The target is a DUF4404 family protein from Streptomyces.

Target sequence: MSVQDLRHRLESLRERLDEQPALAPREREEIRALIDKIEDRLRTGDTTSHSGLTHGVSLSAERFEADHPGVAGALRGIGVALANIGI

Starting antibody Fv, with heavy (H:) and light (L:) chains each numbered sequentially: VH: DVQLVESGGGLVQPGGSRKLSCAASGFTFSKRRIHWVRQAPEMGLEWVAYISGRTGSAYYGDTVKGRFTISRDNPKNTLFLQMTSLRSEDTAMYYCARGTFTPDGGLVSFAYWGQGTSVTVSS VL: NIMLTQSPSSLAVSAGERVTMSCKSTQSLFDEYEKINKLAWYQQKPGQSPKLLIYWASNRDSGVPDRFTGSGSGTDFTLTINSVQPEDLAVYYCHQDMFPYTFGGGTKLEIK

Backbone model:
Amino acid sequence: MSVQDLRHRLESLRERLDEQPALAPREREEIRALIDKIEDRLRTGDTTSHSGLTHGVSLSAERFEADHPGVAGALRGIGVALANIGI
Amino acid sequence: DVQLVESGGGLVQPGGSRKLSCAASGFTFSKRRIHWVRQAPEMGLEWVAYISGRTGSAYYGDTVKGRFTISRDNPKNTLFLQMTSLRSEDTAMYYCARGTFTPDGGLVSFAYWGQGTSVTVSS
Amino acid sequence: NIMLTQSPSSLAVSAGERVTMSCKSTQSLFDEYEKINKLAWYQQKPGQSPKLLIYWASNRDSGVPDRFTGSGSGTDFTLTINSVQPEDLAVYYCHQDMFPYTFGGGTKLEIK
């Protein structure tokens, strides 16, 4: 797994948010904020703490499983990609 | 209706440069990633690059990385591919393509294709 | 990169016959998180652009006749045309939708 794979997964999730009218505005902004955090970590190269970010992604995936399984699946993939590159 | 129309192909000498365009209509261009995919007569289909809609981030296939630049002009609904250091193996029909989302929000990458523009790299 | 191998490279059949063609990948195309096989099939008729037929291994795209059936999982996938029609003359490509994207070399179908 590579940083490029993680960036690709983030791009796909961001595009999905633009095309998912069923998401509540608050839900959409929460996911965008999480994407922004991950992208900030990639840009700065900060690898000092991984547990909070990976945990937040896992909690988000769990919250979306019932009503938005596609979003939940995308978040799980991002979580694994994060773990594989050590962020 | 989604439409993608490529232009700018032609004959180019090895080492030369060429800029391709793709005119898009029928969807919100600024929100969607758009791809270049090429088809060589004997080597088949190869993904070249995509550029994201909102971030403008670009991603390249290994064979073109460092030589090609994908870009977009969102106000004009136009995608570009700037090609440099062209080689005979870059000879192909070049398509722009867009994906679609399934009902559950999954992405299928190449659902809509243009007619293509031909690039021939020959001395 | 995940490589896709299609077989046969070409075949010729009579209208009404059943056709089967294969696509094999060097790595599993099953995405454990989205629970799908990220393989698609494309049809390219002479002089035309590729057209999506099957996505996620077995789902027909809108307007695709039900004689086209995709099957398989993991690394082995099959496109079947149950009763080939004259208009099915084309090259058929498989494509893996895991990044970075790759395509198979194609299977050329001719109608006798």
């Amino acid at each position: 797994m590579s940083v490029q794979d993680l960036r690709h997964r983030l791009e796909s999730l961001r595009e999905r948010l633009d095309e998912q009218p069923a998401l509540a505005p608050r839900e959409r902004e929460e996911i965008r904020a999480l994407i922004d955090k991950i992208e900030d970590r990639l840009r700065t190269g900060d690898t000092t703490s991984h547990s909070g970010l990976t945990h937040g992604v896992s909690l988000s995936a769990e919250r979306f499983e019932a009503d938005h399984p596609g979003v939940a699946g995308a978040l799980r993939g991002i979580g694994v990609a994060l773990a594989n590159i050590g962020i | 209706d989604v439409q993608l129309v490529e232009s700018g192909g032609g004959l180019v000498q090895p080492g030369g440069s060429r800029k391709l365009s793709c005119a898009a209509s029928g969807f919100t261009f600024s929100k969607r990633r758009i791809h270049w995919v090429r088809q060589a007569p004997e080597m088949g289909l190869e993904w070249v690059a995509y550029i994201s809609g909102r971030t403008g981030s670009a991603y390249y296939g290994d064979t073109v990385k460092g030589r090609f630049t994908i870009s977009r002009d969102n106000p004009k609904n136009t995608l570009f591919l700037q090609m440099t250091s062209l080689r005979s193996e870059d000879t192909a029909m070049y398509y722009c393509a867009r994906g679609t989302f399934t009902p559950d929000g999954g992405l299928v990458s190449f659902a809509y294709w243009g007619q293509g523009t031909s690039v021939t790299v020959s001395s | 990169n995940i490589m896709l191998t299609q077989s046969p490279s070409s075949l010729a059949v009579s209208a009404g016959e059943r056709v089967t063609m294969s696509c094999k990948s060097t790595q599993s195309l099953f995405d454990e998180y989205e629970k799908i096989n990220k393989l698609a099939w494309y049809q390219q008729k002479p002089g035309q652009s590729p057209k999506l037929l099957i996505y996620w291994a077995s789902n027909r795209d809108s307007g695709v006749p039900d004689r086209f059936t995709g099957s398989g999982s993991g690394t082995d996938f099959t496109l079947t045309i149950n009763s080939v029609q004259p208009e099915d003359l084309a090259v058929y490509y498989c494509h893996q939708d895991m990044f970075p994207y790759t395509f198979g070399g194609g299977t050329k179908l001719e109608i006798k």

All structures and outcomes described here are computed from predicted models of the binding interface, and none is measured.

Trial 1 mutates H:leucine 107 to isoleucine, and predicted affinity is higher than for the starting design. The leucine, in CDR-H3, only grazes target Ser12, whereas isoleucine packs against both Ser12 and Arg16. Branching closer to the backbone probably suits this helical surface, although H:Arg33 loses its packing against target Glu15. The mutant becomes the reference, the design on which further mutations are made and judged.

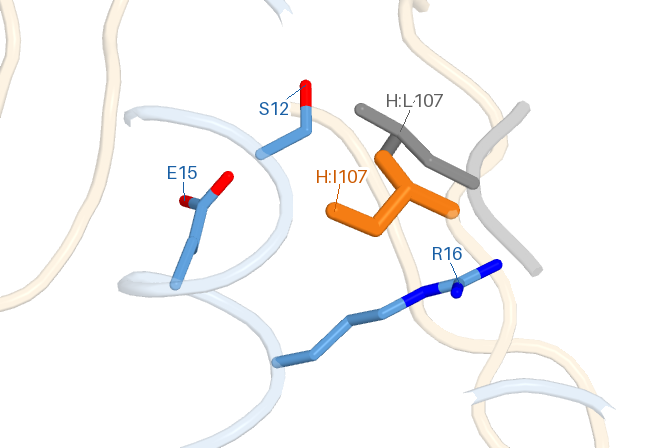
H:leucine 107 to isoleucine, with the old side chain in gray, the new one in orange, and target Ser12, Glu15 and Arg16 in blue. The close-ups each come from a single predicted structure, whose polar contacts are dashed; a bond that most other predictions lack is treated as absent in the text.

In trial 2, H:serine 52 to phenylalanine is predicted to diminish binding. The CDR-H2 serine lies lightly against target Glu11, and the ring packs against Glu11 and Ser12. However, H:Thr55 loses its hydrogen bond to target Glu11, H:Tyr59 its packing against target Arg7, and H:Arg32 its salt bridge to target Glu15. The added bulk seems to disturb neighboring contacts.

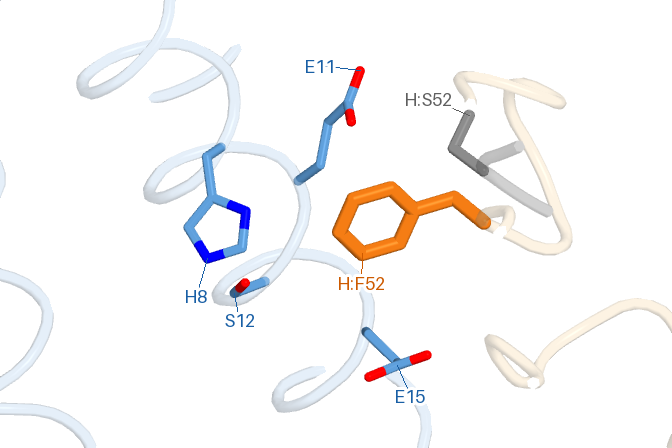
H:serine 52 to phenylalanine, beside target His8, Glu11, Ser12 and Glu15.

Trial 3 combines H:tyrosine 50 to valine with H:glycine 106 to arginine, and the result is far less likely to bind, by the model. No reliable pose emerges, so new contacts cannot be assigned. Valine cannot reproduce the hydrogen bond and ring packing of the CDR-H2 tyrosine with target His8, while arginine in CDR-H3 may bring a like charge near target Arg16. Either could be responsible.

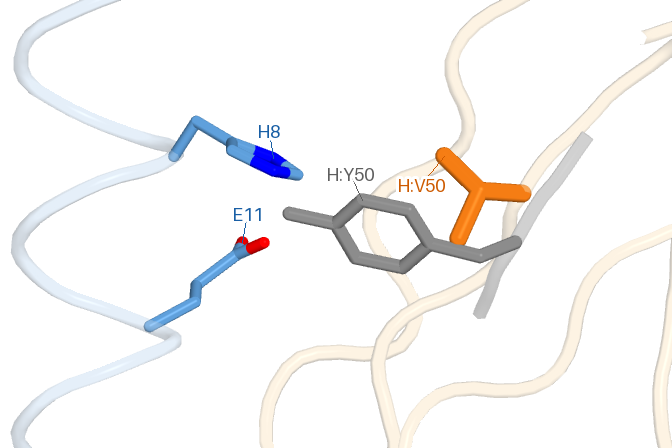
H:tyrosine 50 to valine, with target His8 and Glu11.

Trial 4 changes H:tyrosine 50 to asparagine and L:phenylalanine 99 to histidine; predicted affinity is much lower. In the reference, both aromatic rings, from CDR-H2 and CDR-L3, rest against target His8. Smaller, more polar residues may enclose it poorly, but the mutant's placement is too uncertain to show this.

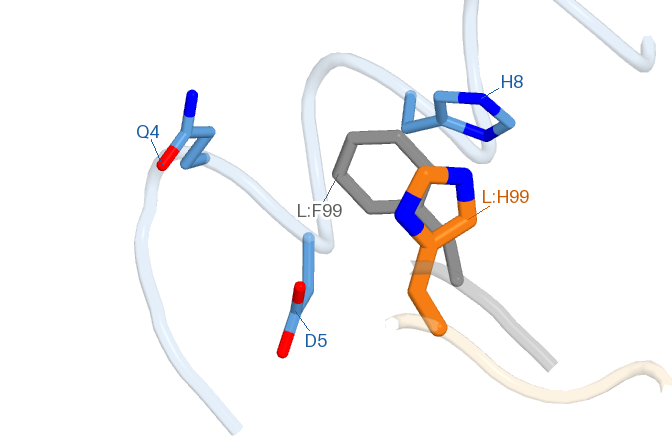
L:phenylalanine 99 to histidine, near target Gln4, Asp5 and His8.

In trial 5, H:phenylalanine 101 to tryptophan and L:tyrosine 33 to valine are together predicted to diminish binding sharply. Tryptophan in CDR-H3 keeps the packing against target Glu15 and Glu19 and adds Arg16. Valine in CDR-L1 meets target Gly73 and Arg76, but gives up the tyrosine's contacts with Gly77 and Val80 and its backbone hydrogen bond with Arg76. Polar contacts to target Glu11 and Glu15 also disappear, so the cost may be spread across the interface.

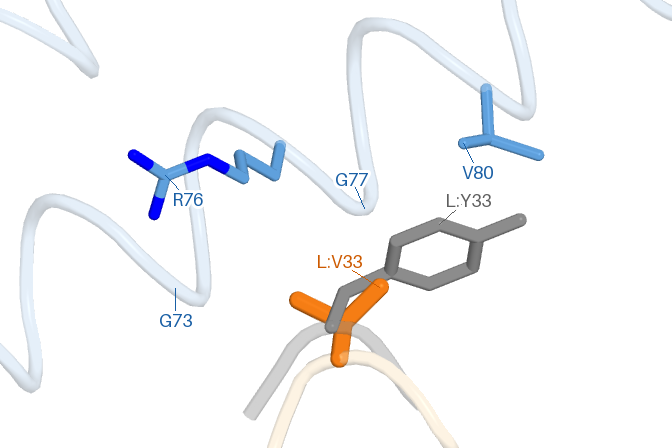
L:tyrosine 33 to valine, facing target Gly73, Arg76, Gly77 and Val80.

Trial 6 pairs H:phenylalanine 101 to tyrosine with H:isoleucine 107 to threonine, and predicted affinity is lower. Tyrosine retains packing against target Glu19 but not Glu15. Threonine makes no lasting contact where isoleucine covers target Ser12 and Arg16. Reduced CDR-H3 packing is a plausible cause.

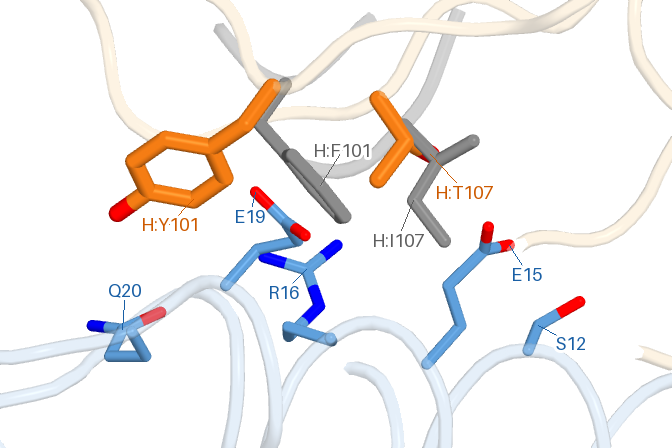
H:phenylalanine 101 to tyrosine and H:isoleucine 107 to threonine, with target Ser12, Glu15, Arg16 and Glu19.

Trial 7, H:phenylalanine 101 to arginine, leaves the antibody less likely to bind, by the model. Arginine stays against target Glu19 and hydrogen-bonds to its backbone and to Gln20, but no longer covers Glu15. The H:Arg32 salt bridge moves from target Glu15 to Glu19, and hydrogen bonds from H:Arg33 to target Glu15 and H:Tyr59 to target Glu11 are lost. The new polar contacts apparently do not compensate.

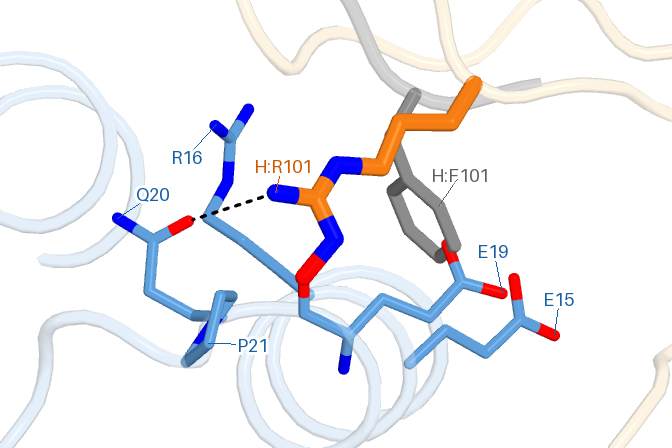
H:phenylalanine 101 to arginine, among target Glu15, Arg16, Glu19 and Gln20.

Trial 8 mutates H:arginine 32 to serine and L:tyrosine 33 to arginine, giving far lower predicted affinity. The model settles on no dependable pose. Serine cannot form the CDR-H1 arginine's salt bridge to target Glu15, and a positive charge replaces the ring lying against target Arg76; both may contribute.

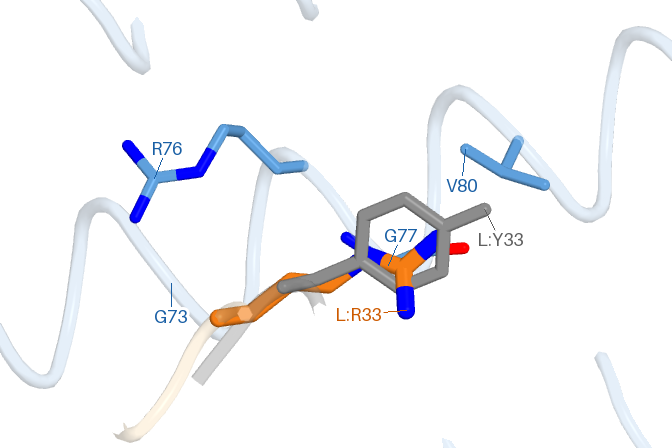
L:tyrosine 33 to arginine, with target Gly73, Arg76, Gly77 and Val80.

In trial 9, H:serine 52 to threonine and H:serine 57 to threonine are predicted to diminish binding greatly. Both serines only brush target Glu11. H:Thr52 now packs against it while H:Thr57 remains peripheral, and H:Thr55 and H:Tyr59 lose their hydrogen bonds to it. As in trial 2, enlarging H:Ser52 accompanies a disrupted polar network, which suggests crowding.

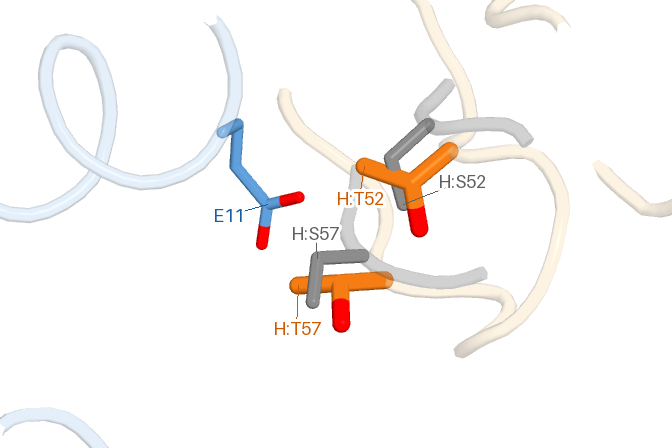
H:serine 52 to threonine and H:serine 57 to threonine, around target Glu11.

Trial 10 introduces H:tyrosine 50 to asparagine with L:tyrosine 101 to lysine, and the model finds binding much less likely. The heavy-chain tyrosine packs against and hydrogen-bonds to target His8, which the CDR-L3 tyrosine just reaches. The mutant cannot be placed with confidence. This is true of every variant lacking H:Tyr50, although none changes that residue alone.

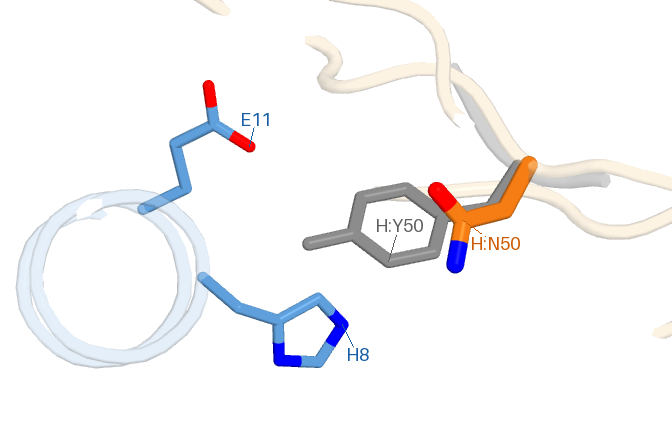
H:tyrosine 50 to asparagine, beside target His8 and Glu11.

With H:aspartate 104 to leucine and L:aspartate 31 to asparagine in trial 11, predicted affinity is far lower. The aspartates, in CDR-H3 and CDR-L1, make marginal contact with target Gln20 and Arg9, respectively, and neither replacement holds a steady contact. H:Ile107 also loses its packing against target Ser12 and Arg16, and H:Tyr59 its hydrogen bond to target Glu11. The acidic residues may act indirectly, through loop shape or charge balance.

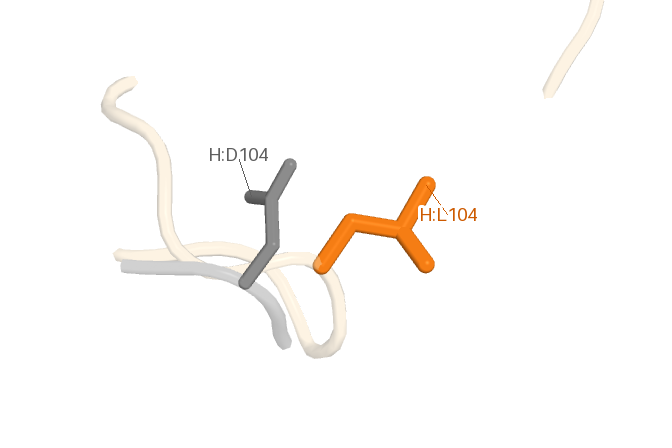
H:aspartate 104 to leucine, with no target residue near enough to be drawn.

Trial 12 changes H:arginine 54 to valine and L:tyrosine 33 to phenylalanine, a combination predicted to boost binding. In CDR-H2, packing and a salt bridge with target Asp18 give way to packing against Arg14. Phenylalanine loses the backbone hydrogen bond with target Arg76, but still covers Arg76, Gly77 and Val80 and adds Gly73. A nonpolar ring may suit the flat surface that glycines leave on a helix, though the two effects are not separated. Both mutations enter the reference.

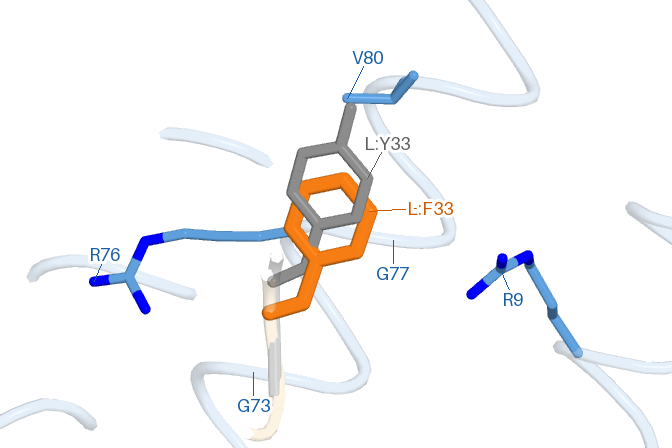
L:tyrosine 33 to phenylalanine, with target Arg9, Gly73, Arg76, Gly77 and Val80.

Trial 13 combines L:phenylalanine 33 to leucine with L:tyrosine 101 to leucine; predicted affinity is lower. L:Leu33 keeps target Arg76, Gly77 and Val80 but not Gly73, and L:Leu101, like the tyrosine, scarcely meets target His8. Target Arg9 gains a salt bridge with L:Asp31 but also lies near the positive L:Lys38. Loss of the flat ring or this repulsion could explain the decline.

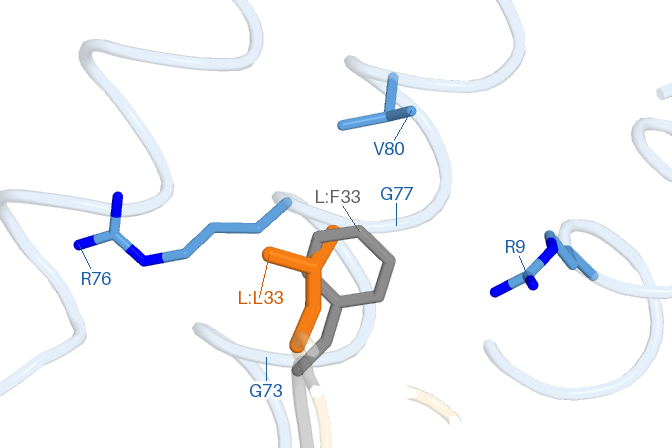
L:phenylalanine 33 to leucine, near target Arg9, Gly73, Arg76, Gly77 and Val80.

Trial 14 applies H:phenylalanine 101 to arginine to the current reference and is predicted to diminish binding. Packing across target Glu15, Arg16 and Glu19 is exchanged for a salt bridge to Glu19 and a like charge beside Arg16. H:Arg32 again switches from target Glu15 to Glu19, and H:Ile107 leaves target Ser12. This patch, although charged, seems better served by a ring lying across its side chains.

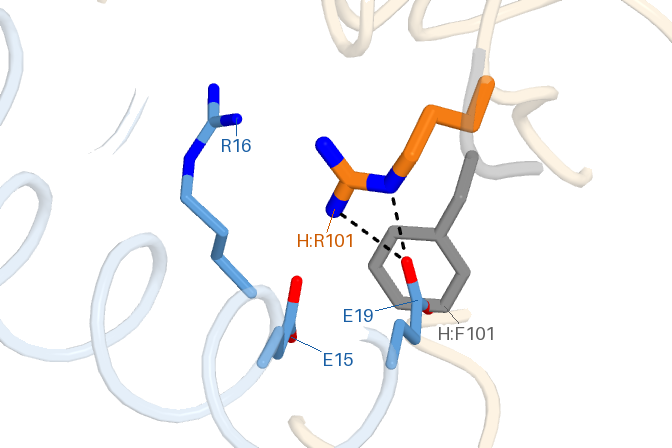
H:phenylalanine 101 to arginine, facing target Glu15, Arg16 and Glu19.

In trial 15, L:tyrosine 101 to leucine alone leaves predicted affinity about the same. Contact with target His8 remains slight. L:Asp31 gains a salt bridge to target Arg9 and L:Glu34 packs against target Ala74, while L:Phe33 loses target Gly73. The mutation is not retained, but its neutrality points to L:Leu33 as the likely liability in trial 13.

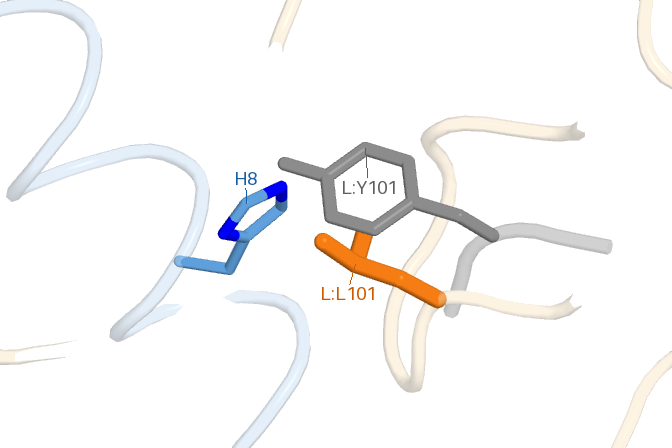
L:tyrosine 101 to leucine, beside target His8.

Trial 16 mutates H:arginine 33 to tyrosine and H:isoleucine 34 to methionine, making the antibody far less likely to bind, by the model. No trustworthy pose is found. The CDR-H1 arginine hydrogen-bonds to target Ser12 and holds Glu15 through a salt bridge and a backbone hydrogen bond, whereas the isoleucine has no stable target contact. Losing the arginine is the simpler explanation, but methionine could also disturb the loop.

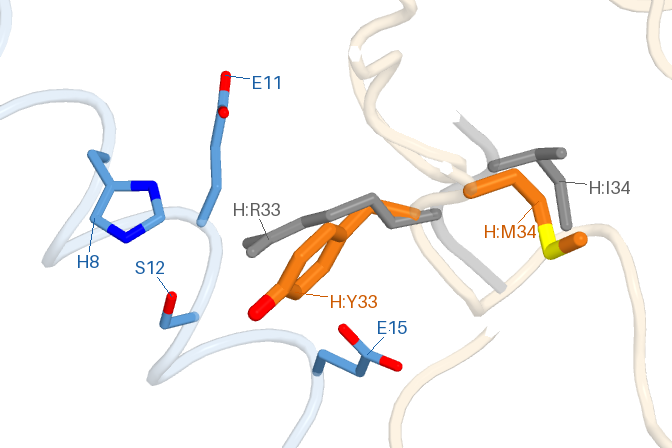
H:arginine 33 to tyrosine and H:isoleucine 34 to methionine, with target His8, Glu11, Ser12 and Glu15.

Trial 17 pairs H:serine 57 to arginine with H:glycine 106 to glutamine, and predicted affinity is higher. Where serine hardly reaches target Glu11, arginine forms salt bridges to Glu11 and Glu39, despite the nearby positive Arg7. Glutamine, like glycine, only skims target Arg16. H:Arg33 regains packing against target Glu15, while H:Val54 leaves target Arg14. The salt bridges offer a plausible explanation, but neither mutation is tested alone. Both join the reference.

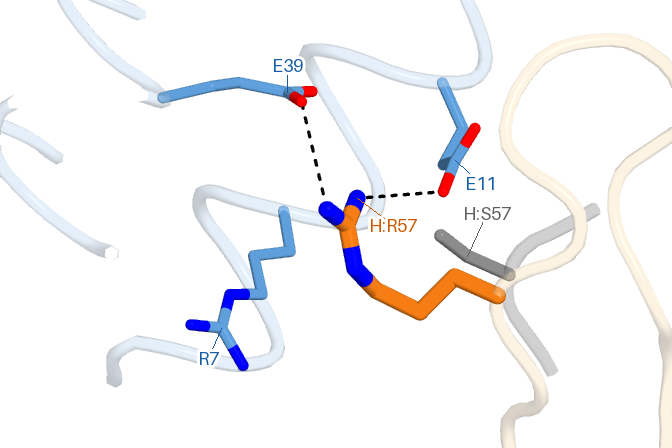
H:serine 57 to arginine, among target Arg7, Glu11 and Glu39.

In trial 18, H:phenylalanine 101 to leucine and H:glutamine 106 to glycine give lower predicted affinity. Leucine keeps target Glu19 but loses Glu15 and Arg16, while glycine has the same faint contact with target Arg16 as glutamine. The contacts suggest lost ring packing, although the reversion may also matter. The reference is unchanged.

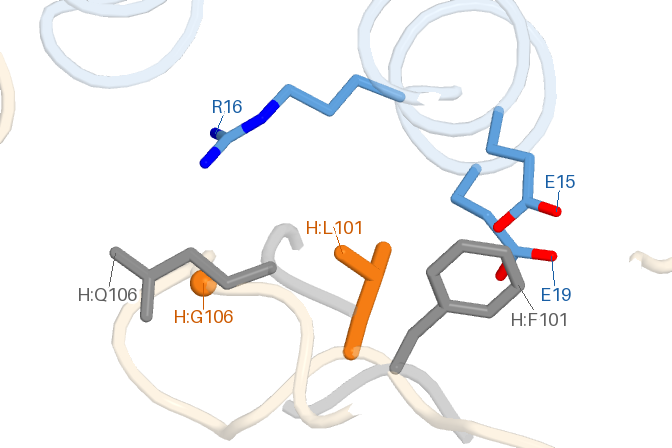
H:phenylalanine 101 to leucine and H:glutamine 106 to glycine, with target Glu15, Arg16 and Glu19.

The best design is that of trial 17, carrying H:Val54, H:Arg57, H:Gln106, H:Ile107 and L:Phe33. Its interface is confidently modelled, and its predicted affinity is far higher than that of the starting design.

Final sequence: VH: DVQLVESGGGLVQPGGSRKLSCAASGFTFSKRRIHWVRQAPEMGLEWVAYISGVTGRAYYGDTVKGRFTISRDNPKNTLFLQMTSLRSEDTAMYYCARGTFTPDGQIVSFAYWGQGTSVTVSS VL: NIMLTQSPSSLAVSAGERVTMSCKSTQSLFDEFEKINKLAWYQQKPGQSPKLLIYWASNRDSGVPDRFTGSGSGTDFTLTINSVQPEDLAVYYCHQDMFPYTFGGGTKLEIK

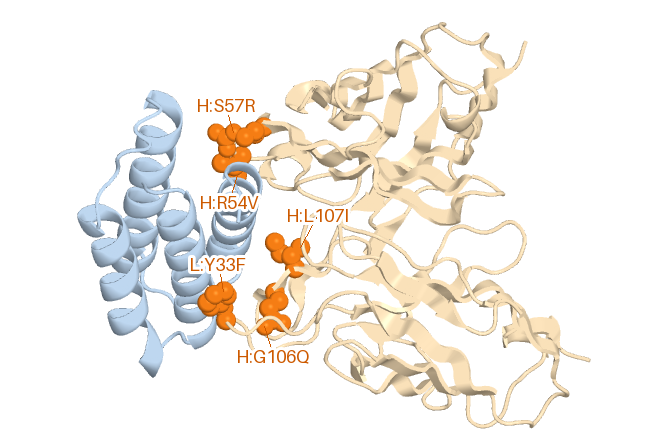
The final complex, with the target in pale blue, the antibody in pale orange, and side chains that differ from the start as orange spheres.

The predictions favor a binder that combines aromatic packing with polar contacts along the target helix from Gln4 to Glu19. H:Tyr50 and L:Phe99 flank target His8, H:Arg33 engages target Ser12 and Glu15, and H:Phe101 spans target Glu15, Arg16 and Glu19, supported by the branched, nonpolar H:Ile107. Target Glu11 is best matched by hydrogen bonds from a small H:Ser52, H:Thr55 and H:Tyr59, with the long, positive H:Arg57 also reaching target Glu39. On the target helix from Gly73 to Val80, a flat ring such as L:Phe33 is favored.

The predictions disfavor added bulk at H:Ser52 and arginine in place of H:Phe101. On the weaker evidence of paired mutations, they also disfavor other replacements of H:Phe101, a nonaromatic residue in place of L:Phe33, and removal of H:Tyr50, L:Phe99, H:Arg32, H:Arg33, H:Asp104 or L:Asp31. New contacts tend not to raise predicted affinity when they cost the existing hydrogen bonds to target Glu11 and Glu15.